# Designing a minibinder for a bdelloid lipocalin-family protein

The target is a lipocalin/cytosolic fatty-acid binding domain-containing protein from Bdelloidea.

Target sequence: MSATSGIEKLQGTWEYVDGERFDDYMKEIGVGFALRQSAKLVKPKLIISQNGDRWGLKSESSLKSASYEFTPGTEFDETRLDGENIKSTIRFENDKWVHTMRDKNGKESTVTRWVDDQGQQQIEMKAGNVTARRWYKRAE

Starting minibinder: EFEELLRIFKKHMKEQAENQPDFKDDPNGEEGIDKLMAMLADASEEEGIAFIKRLARRLGIKY

In silico complex, binder last:
Amino acid sequence: MSATSGIEKLQGTWEYVDGERFDDYMKEIGVGFALRQSAKLVKPKLIISQNGDRWGLKSESSLKSASYEFTPGTEFDETRLDGENIKSTIRFENDKWVHTMRDKNGKESTVTRWVDDQGQQQIEMKAGNVTARRWYKRAE
Amino acid sequence: EFEELLRIFKKHMKEQAENQPDFKDDPNGEEGIDKLMAMLADASEEEGIAFIKRLARRLGIKY
């Protein structure tokens, strides 16, 4: 209860609202054209949960569902939308979820999540010179 | 038939590749098409058909 940092506000169910430059980000990290067009049509629901020091994220849509679990600071294997296996580490810094990824070729990318003062989840995605955004609203 | 629709759609996507600069510059272009087809084959038939129609409309593909 009293461990109410800004990061714990990310827990719950989130509905997609909109985004910017998501295609550019996906292209930069190597997602192919067909999958990029497909991903732009999908409006996933996100479910973020915590059990002790173990956190989980589930992304659900009519086309595909994906999930992962992690302990902050501990590297884990993740399968990207396009099936690419990547190495991921998630750290909580300044009330933000900072998710760093490295693919098989060593290319790095970062996804940062936080809850803004309007109660929405803001997501910043960076790779190379590309910065993209997506944002979600809390579901009932 | 859903499997026949998938085969036809895949063929059209691959035929579009050489005429799309984004495909030509995309090292995972054809592999991405194959991965998309696999995901659609695992979806329900109703959802897969609806998604293919939406995607084809967005890309200007007729089938």

All structures and binding effects here were computed rather than measured, so they may be mistaken.

## The binder's helices 2 to 4

The first variant combined D22E in helix 2, M39A in helix 3 and F51L in helix 4. The starting design had no reliable placement on the target, so the old residues had no known partners. The variant scored below it and also failed to settle, leaving no contacts to explain the difference.

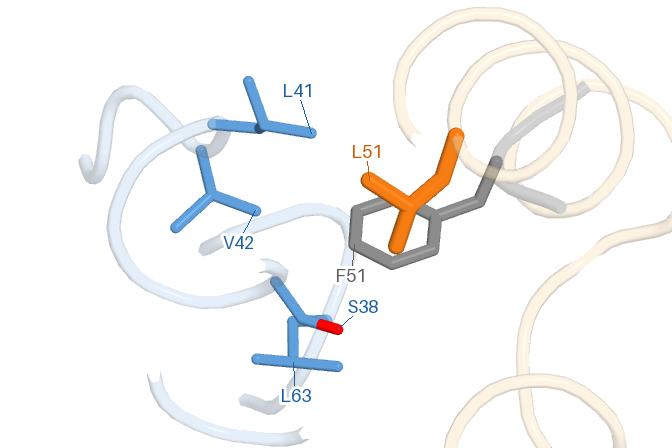
Binder swap F51L near target S38, L41, V42 and L63, with the old side chain gray, the new one orange and the target's residues blue. Each close-up shows one of several predicted models, with close polar atoms joined by dashes; some don't hold up in repeat predictions, and the text doesn't count them.

Again from the unplaced starting design came F23L in helix 2 and A43M in the loop after helix 3. This pair was predicted to boost binding and became the best design so far. The binder now had a defined position, with L23 against target F33 and M43 against target L63. Methionine may reach a nonpolar surface that alanine cannot, though neither swap was tested alone.

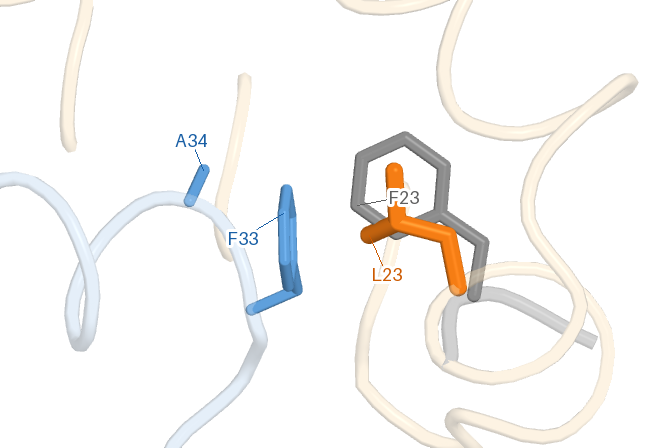
Binder swap F23L beside target F33 and A34.

L36F and L55M changed a helix 3 leucine resting on target A34 and L35, and a helix 4 leucine resting on target Q37 and L41. The variant underperformed in silico and lost its defined position. Both replacements were still hydrophobic, which suggests that shape matters at one or both sites.

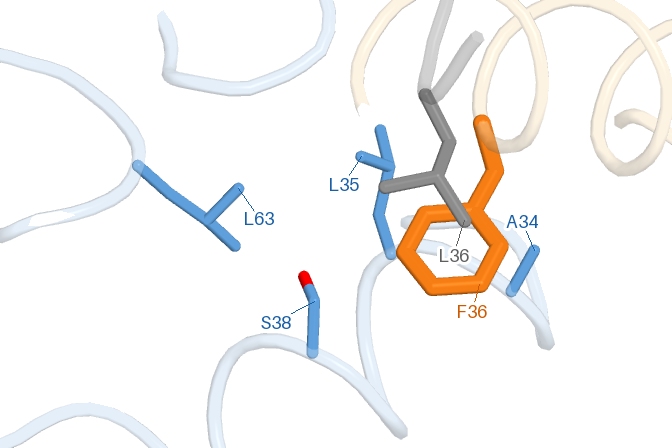
Binder swap L36F with target A34, L35, S38 and L63.

Next came N28H and L59K. The binder's loop residue N28 had hydrogen-bonded to the backbone of target G30, while L59 in helix 4 lay against target F33 and Q37. The result was a far poorer predicted binder, with no dependable placement. Lysine may have put a charge against an aromatic surface, or histidine may have missed the backbone bond.

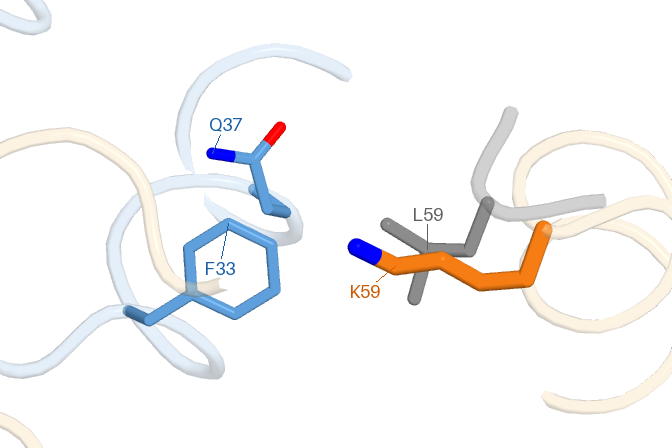
Binder swap L59K, overlaid on the earlier design's pose, near target F33 and Q37.

## Helix 4 and the target's L41 surface

F51E and L55Q both fell in helix 4, where F51 had covered target S38, L41, V42 and L63, and L55 had met target Q37 and L41. Together they were predicted to diminish binding, and the model could no longer place the binder. Burying polar groups against a mostly oily patch probably costs them their water without offering much in return.

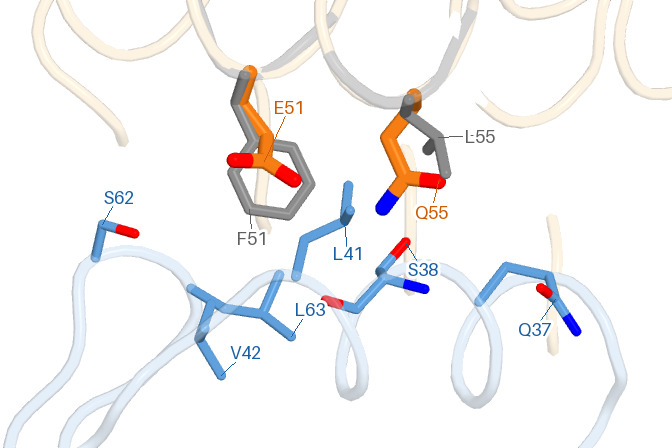
Binder swaps F51E and L55Q, overlaid on the earlier pose, with target Q37, S38, L41, V42 and L63.

F51I put a branched hydrophobic residue over that same patch, while L59Q replaced the leucine touching target F33 and Q37. This variant scored below the best design so far, and its position was uncertain. Isoleucine lacks the ring's broad face and glutamine is polar, so either could have loosened the packing.

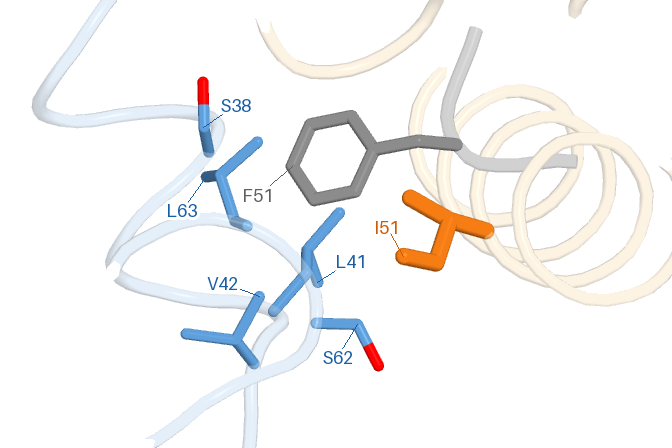
Binder swap F51I facing target S38, L41, V42 and L63.

## The loop and helix 3 along the target

The binder's loop residue D26 had hydrogen-bonded to the backbone of target F33, and L36 had sat on target A34 and L35. Swapping them as D26F and L36N was predicted to be harmful, and no clear interface remained. Phenylalanine's side chain cannot make that hydrogen bond, and asparagine is probably a poor partner for nonpolar neighbors.

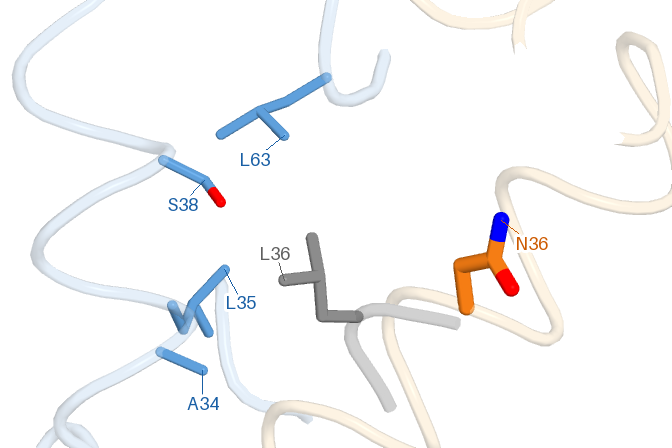
Binder swap L36N near target A34, L35, S38 and L63.

N28L replaced the loop asparagine bonded to target G30, and F51I again replaced the ring lying on the target's L41 patch. The combination underperformed in silico without finding a stable placement. Isoleucine at 51 had now appeared in two losing variants, hinting that the ring mattered, although losing the loop's hydrogen bond could also account for this one.

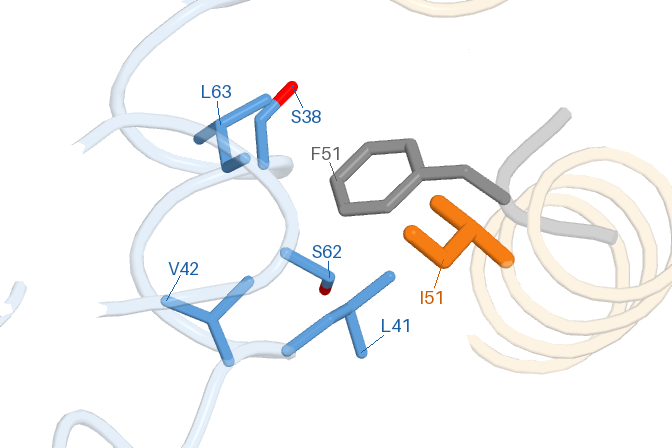
Binder swap F51I with target S38, L41, V42, S62 and L63.

L36Q came paired with R58L. Binder L36 had touched target A34 and L35, while R58 in helix 4 had leaned on target K40 and L41, despite sharing the lysine's positive charge. The variant was a poorer predicted binder and could not be placed reliably. Any relief from charge repulsion may have been outweighed by a polar residue at 36 or the loss of arginine's reach.

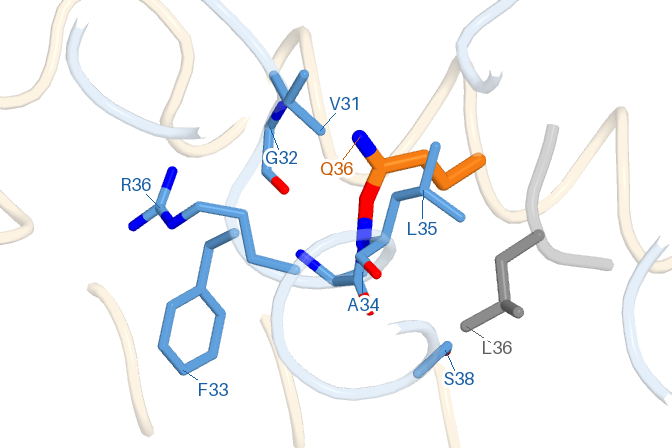
Binder swap L36Q among target residues including F33, A34, L35 and S38.

L23F restored the original ring where binder L23 touched target F33. Alongside it, K35I replaced a helix 3 lysine that lay against target D82 and hydrogen-bonded to its backbone. The pair scored far below the best design so far, and the interface became undefined. Isoleucine's side chain cannot donate that bond, a plausible cause, though this variant could not separate the swaps.

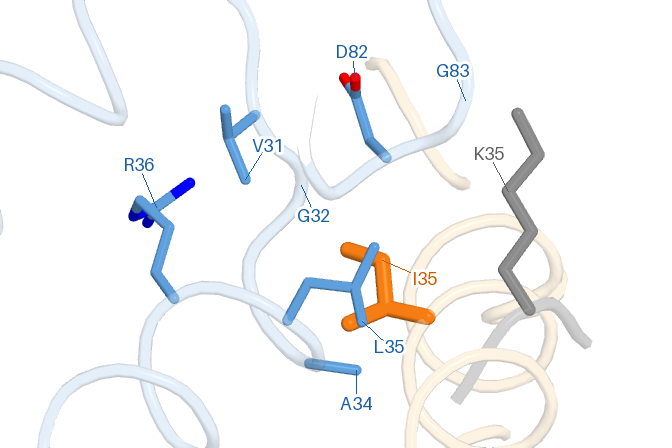
Binder swap K35I, overlaid on the earlier pose, near target A34, L35, R36 and D82.

Another variant joined N28L, at the loop's bond to target G30, with M39S, where the helix 3 methionine had reached target L35, L63 and L81. It was predicted to diminish binding and had no settled position. Serine is probably too small and polar for this cluster of leucines, but N28L shared the suspicion.

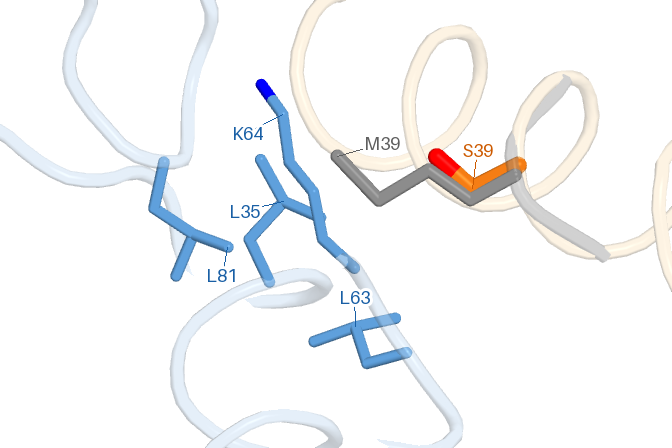
Binder swap M39S with target L35, L63, K64 and L81.

M39L changed the same methionine in the target's leucine cluster, this time with L23F at the contact with target F33. The variant outperformed the best design so far in silico and took its place. Binder F23 kept the contact with target F33, and L39 lay against target L63 and K64. Binder D22 also came to touch target F33, while approaching the like-charged target D23.

Leucine at 39 plausibly preserved hydrophobic packing that serine could not. The ring at 23 was evidently acceptable here, which pointed toward K35I in the earlier setback and toward A43M in the first gain.

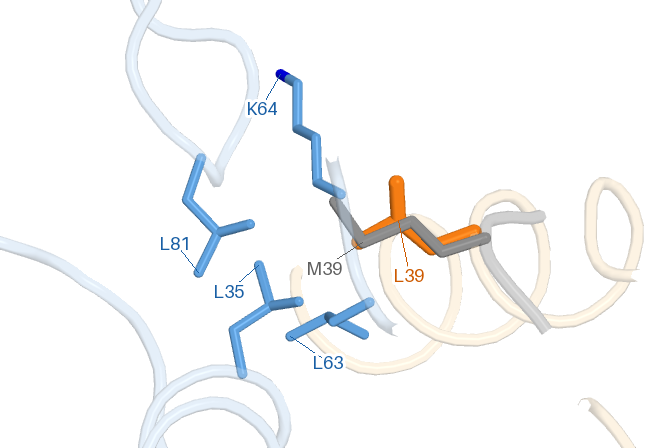
Binder swap M39L beside target L35, L63, K64 and L81.

## Polar contacts around the nonpolar patches

D26K and F51Y were tried on this new background. Binder D26 had touched target G32 and bonded to the backbone of target F33, while F51 still covered target S38, L41, V42 and L63. The swaps were predicted to be very harmful, leaving the binder without a clear position. Lysine cannot accept a hydrogen bond as aspartate does, and tyrosine's hydroxyl may have had no room or partner.

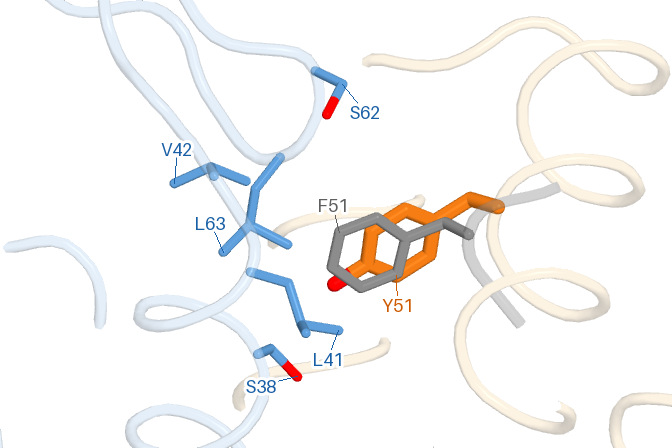
Binder swap F51Y, overlaid on the earlier pose, with target S38, L41, V42 and L63.

D26F, R54L and L59Q arrived together. Binder D26 had held the target's backbone at F33, R54 in helix 4 had both touched target L41 and bonded to its backbone, and L59 had met target F33 and Q37. This was a much poorer predicted binder, with no trustworthy placement. It gave up hydrogen-bonding side chains and a hydrophobic one at once, so the cause could not be narrowed down.

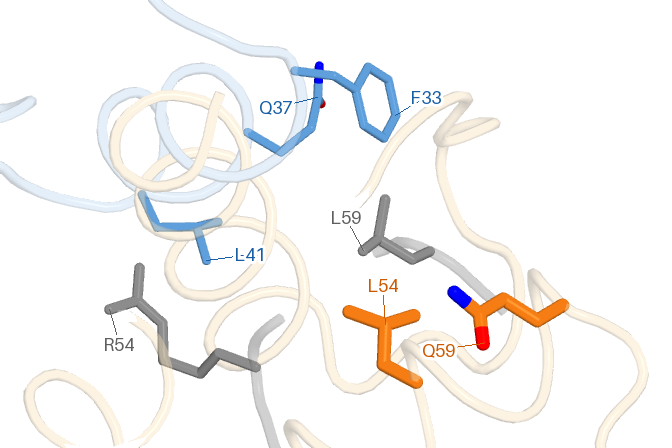
Binder swaps L59Q and R54L, overlaid on the earlier pose, near target F33, Q37 and L41.

D22P and F23L altered neighbors in helix 2 that both touched target F33. Binder D22 had also formed salt bridges with target K27 and R36, despite sitting near target D23. The variant scored far below the best design so far and did not dock consistently. Since leucine at 23 had supported an interface earlier, proline was the likelier cause, as it removes the charge and can distort a helix.

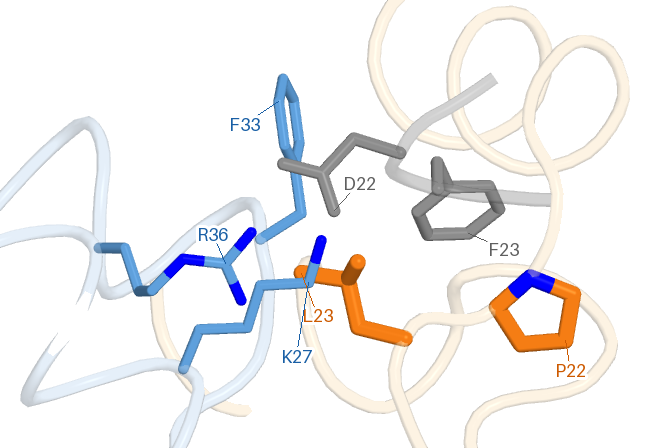
Binder swaps D22P and F23L, overlaid on the earlier pose, with target K27, F33 and R36.

## Helices 1 and 3 near the target's F33

M13F replaced a helix 1 methionine touching target A34, and D25E lengthened a helix 2 aspartate that had no steady partner. The pair was predicted to boost binding greatly and was carried forward. Binder F13 met both F33 and A34 on the target, E25 formed a salt bridge with target K27, and binder A17 joined in against target F33.

Elsewhere, binder L36 slipped off target L35, and binder L59 left target F33 and Q37. The broader ring and glutamate's extra reach could each have outweighed those losses.

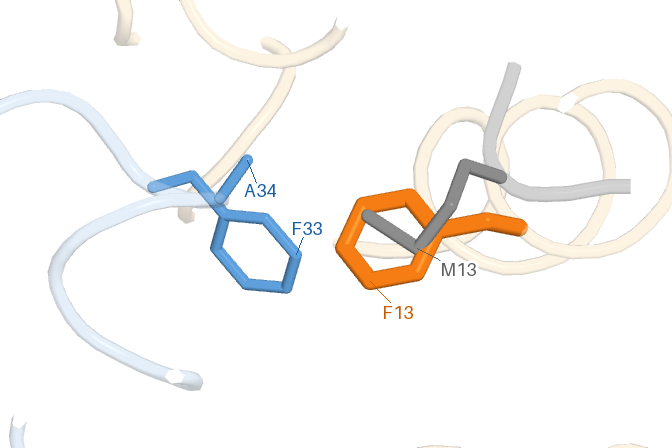
Binder swap M13F next to target F33 and A34.

Within helix 3, K35I was paired with M37F. Binder K35 had rested on target L35 and bonded to the backbone of target D82, whereas M37 had no regular contact. The variant underperformed badly in silico, and its placement became unclear. The missing lysine bond was again a candidate, though a bulky ring at 37 might have disturbed the binder's own fold.

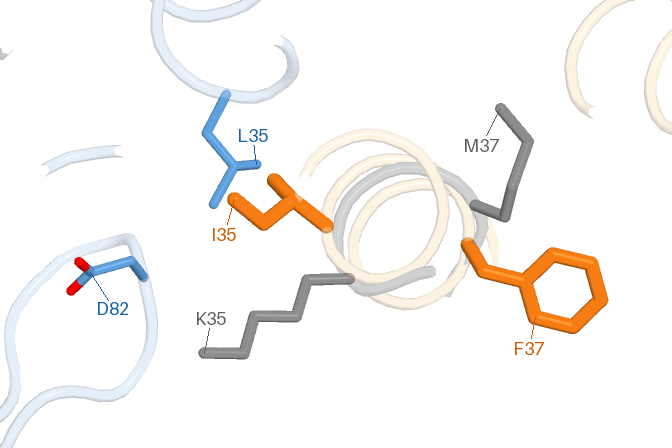
Binder swaps K35I and M37F, overlaid on the earlier pose, near target L35 and D82.

K35I was then combined with A38S, changing the lysine that reached target L35 and D82 and a helix 3 alanine with no steady target partner. These swaps were predicted to diminish binding sharply, and no defined complex emerged. K35I had now accompanied large drops with three different companions, strongly suggesting that the lysine mattered.

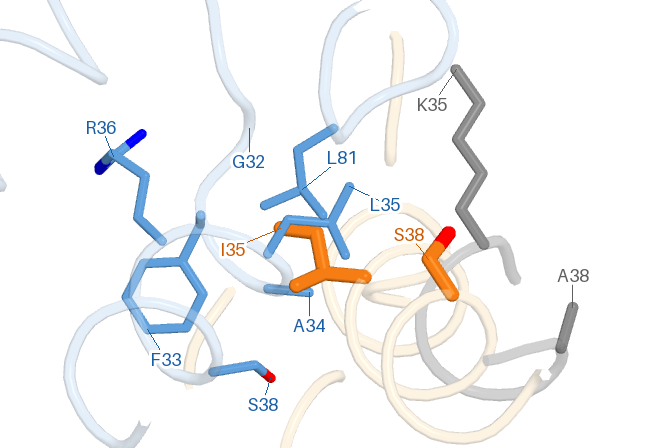
Binder swaps K35I and A38S, overlaid on the earlier pose, with target residues including L35, R36 and L81.

E3K and Q16F in helix 1, together with L40I in helix 3, changed residues that had made no consistent contact with the target. This variant scored above the best design so far and replaced it. Binder F16 now lay against target F33, while K3 and I40 still had no steady partners.

Binder L59 regained target Q37, but F13 lost target F33, K35 lost target L35 and F51 lost target V42. The new aromatic contact was the most visible explanation for the gain, although the other swaps could have acted through the fold.

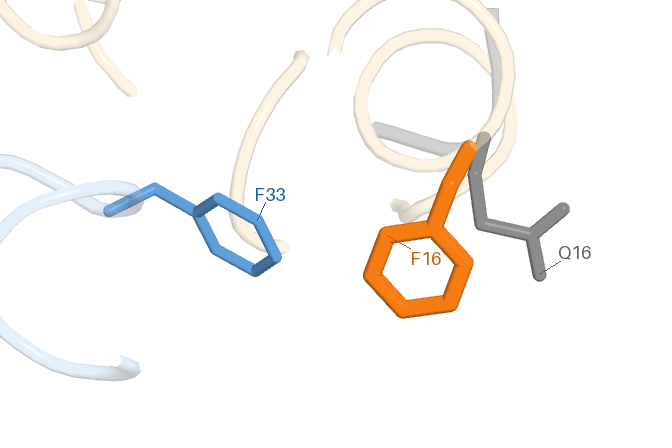
Binder swap Q16F beside target F33.

## What this target wants from a binder

That last variant was the best overall and a far better predicted binder than the starting design, with a confidently modelled interface. It carried E3K, M13F, Q16F, D25E, M39L, L40I and A43M.

Final sequence: EFKELLRIFKKHFKEFAENQPDFKEDPNGEEGIDKLMALIADMSEEEGIAFIKRLARRLGIKY

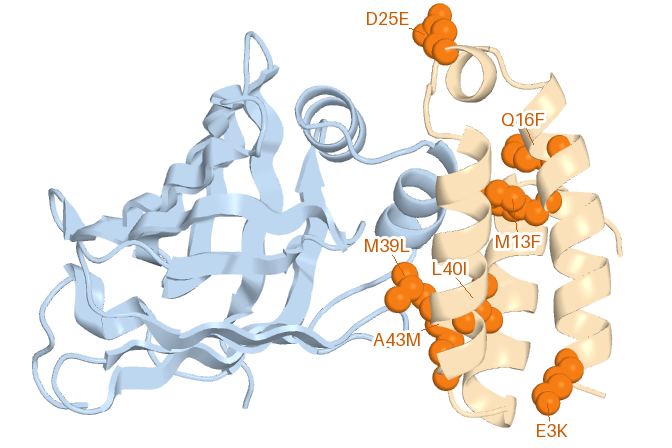
The final complex, with the target pale blue, the binder pale orange and side chains that differ from the start shown as orange spheres.

The predictions favor surrounding target F33 and A34 with nonpolar side chains. Binder F16 and F23 met target F33, supported by A17 and Q20, while binder F13 and L36 covered target A34. A second patch, around target L41 and L63, favored phenylalanine at binder position 51 and flexible hydrophobic residues at 39, 43 and 55, with binder L59 alongside on target Q37.

Around these patches, the predictions favor specific polar partners: acidic residues at binder positions 22 and 25 for target K27 (and, from 22, target R36), aspartate at 26 for the backbone of target F33, and lysine at 35 for the backbone of target D82.

They disfavor polar replacements at binder positions 36, 39, 51, 55 and 59, proline at 22, and hydrophobic replacements for D26, N28 or K35. Even conservative changes at L36 and F51 appeared only in lower-scoring variants. Because swaps always came in groups, these preferences are inferences, best supported where a pattern recurred, as it did at 35, 36 and 51.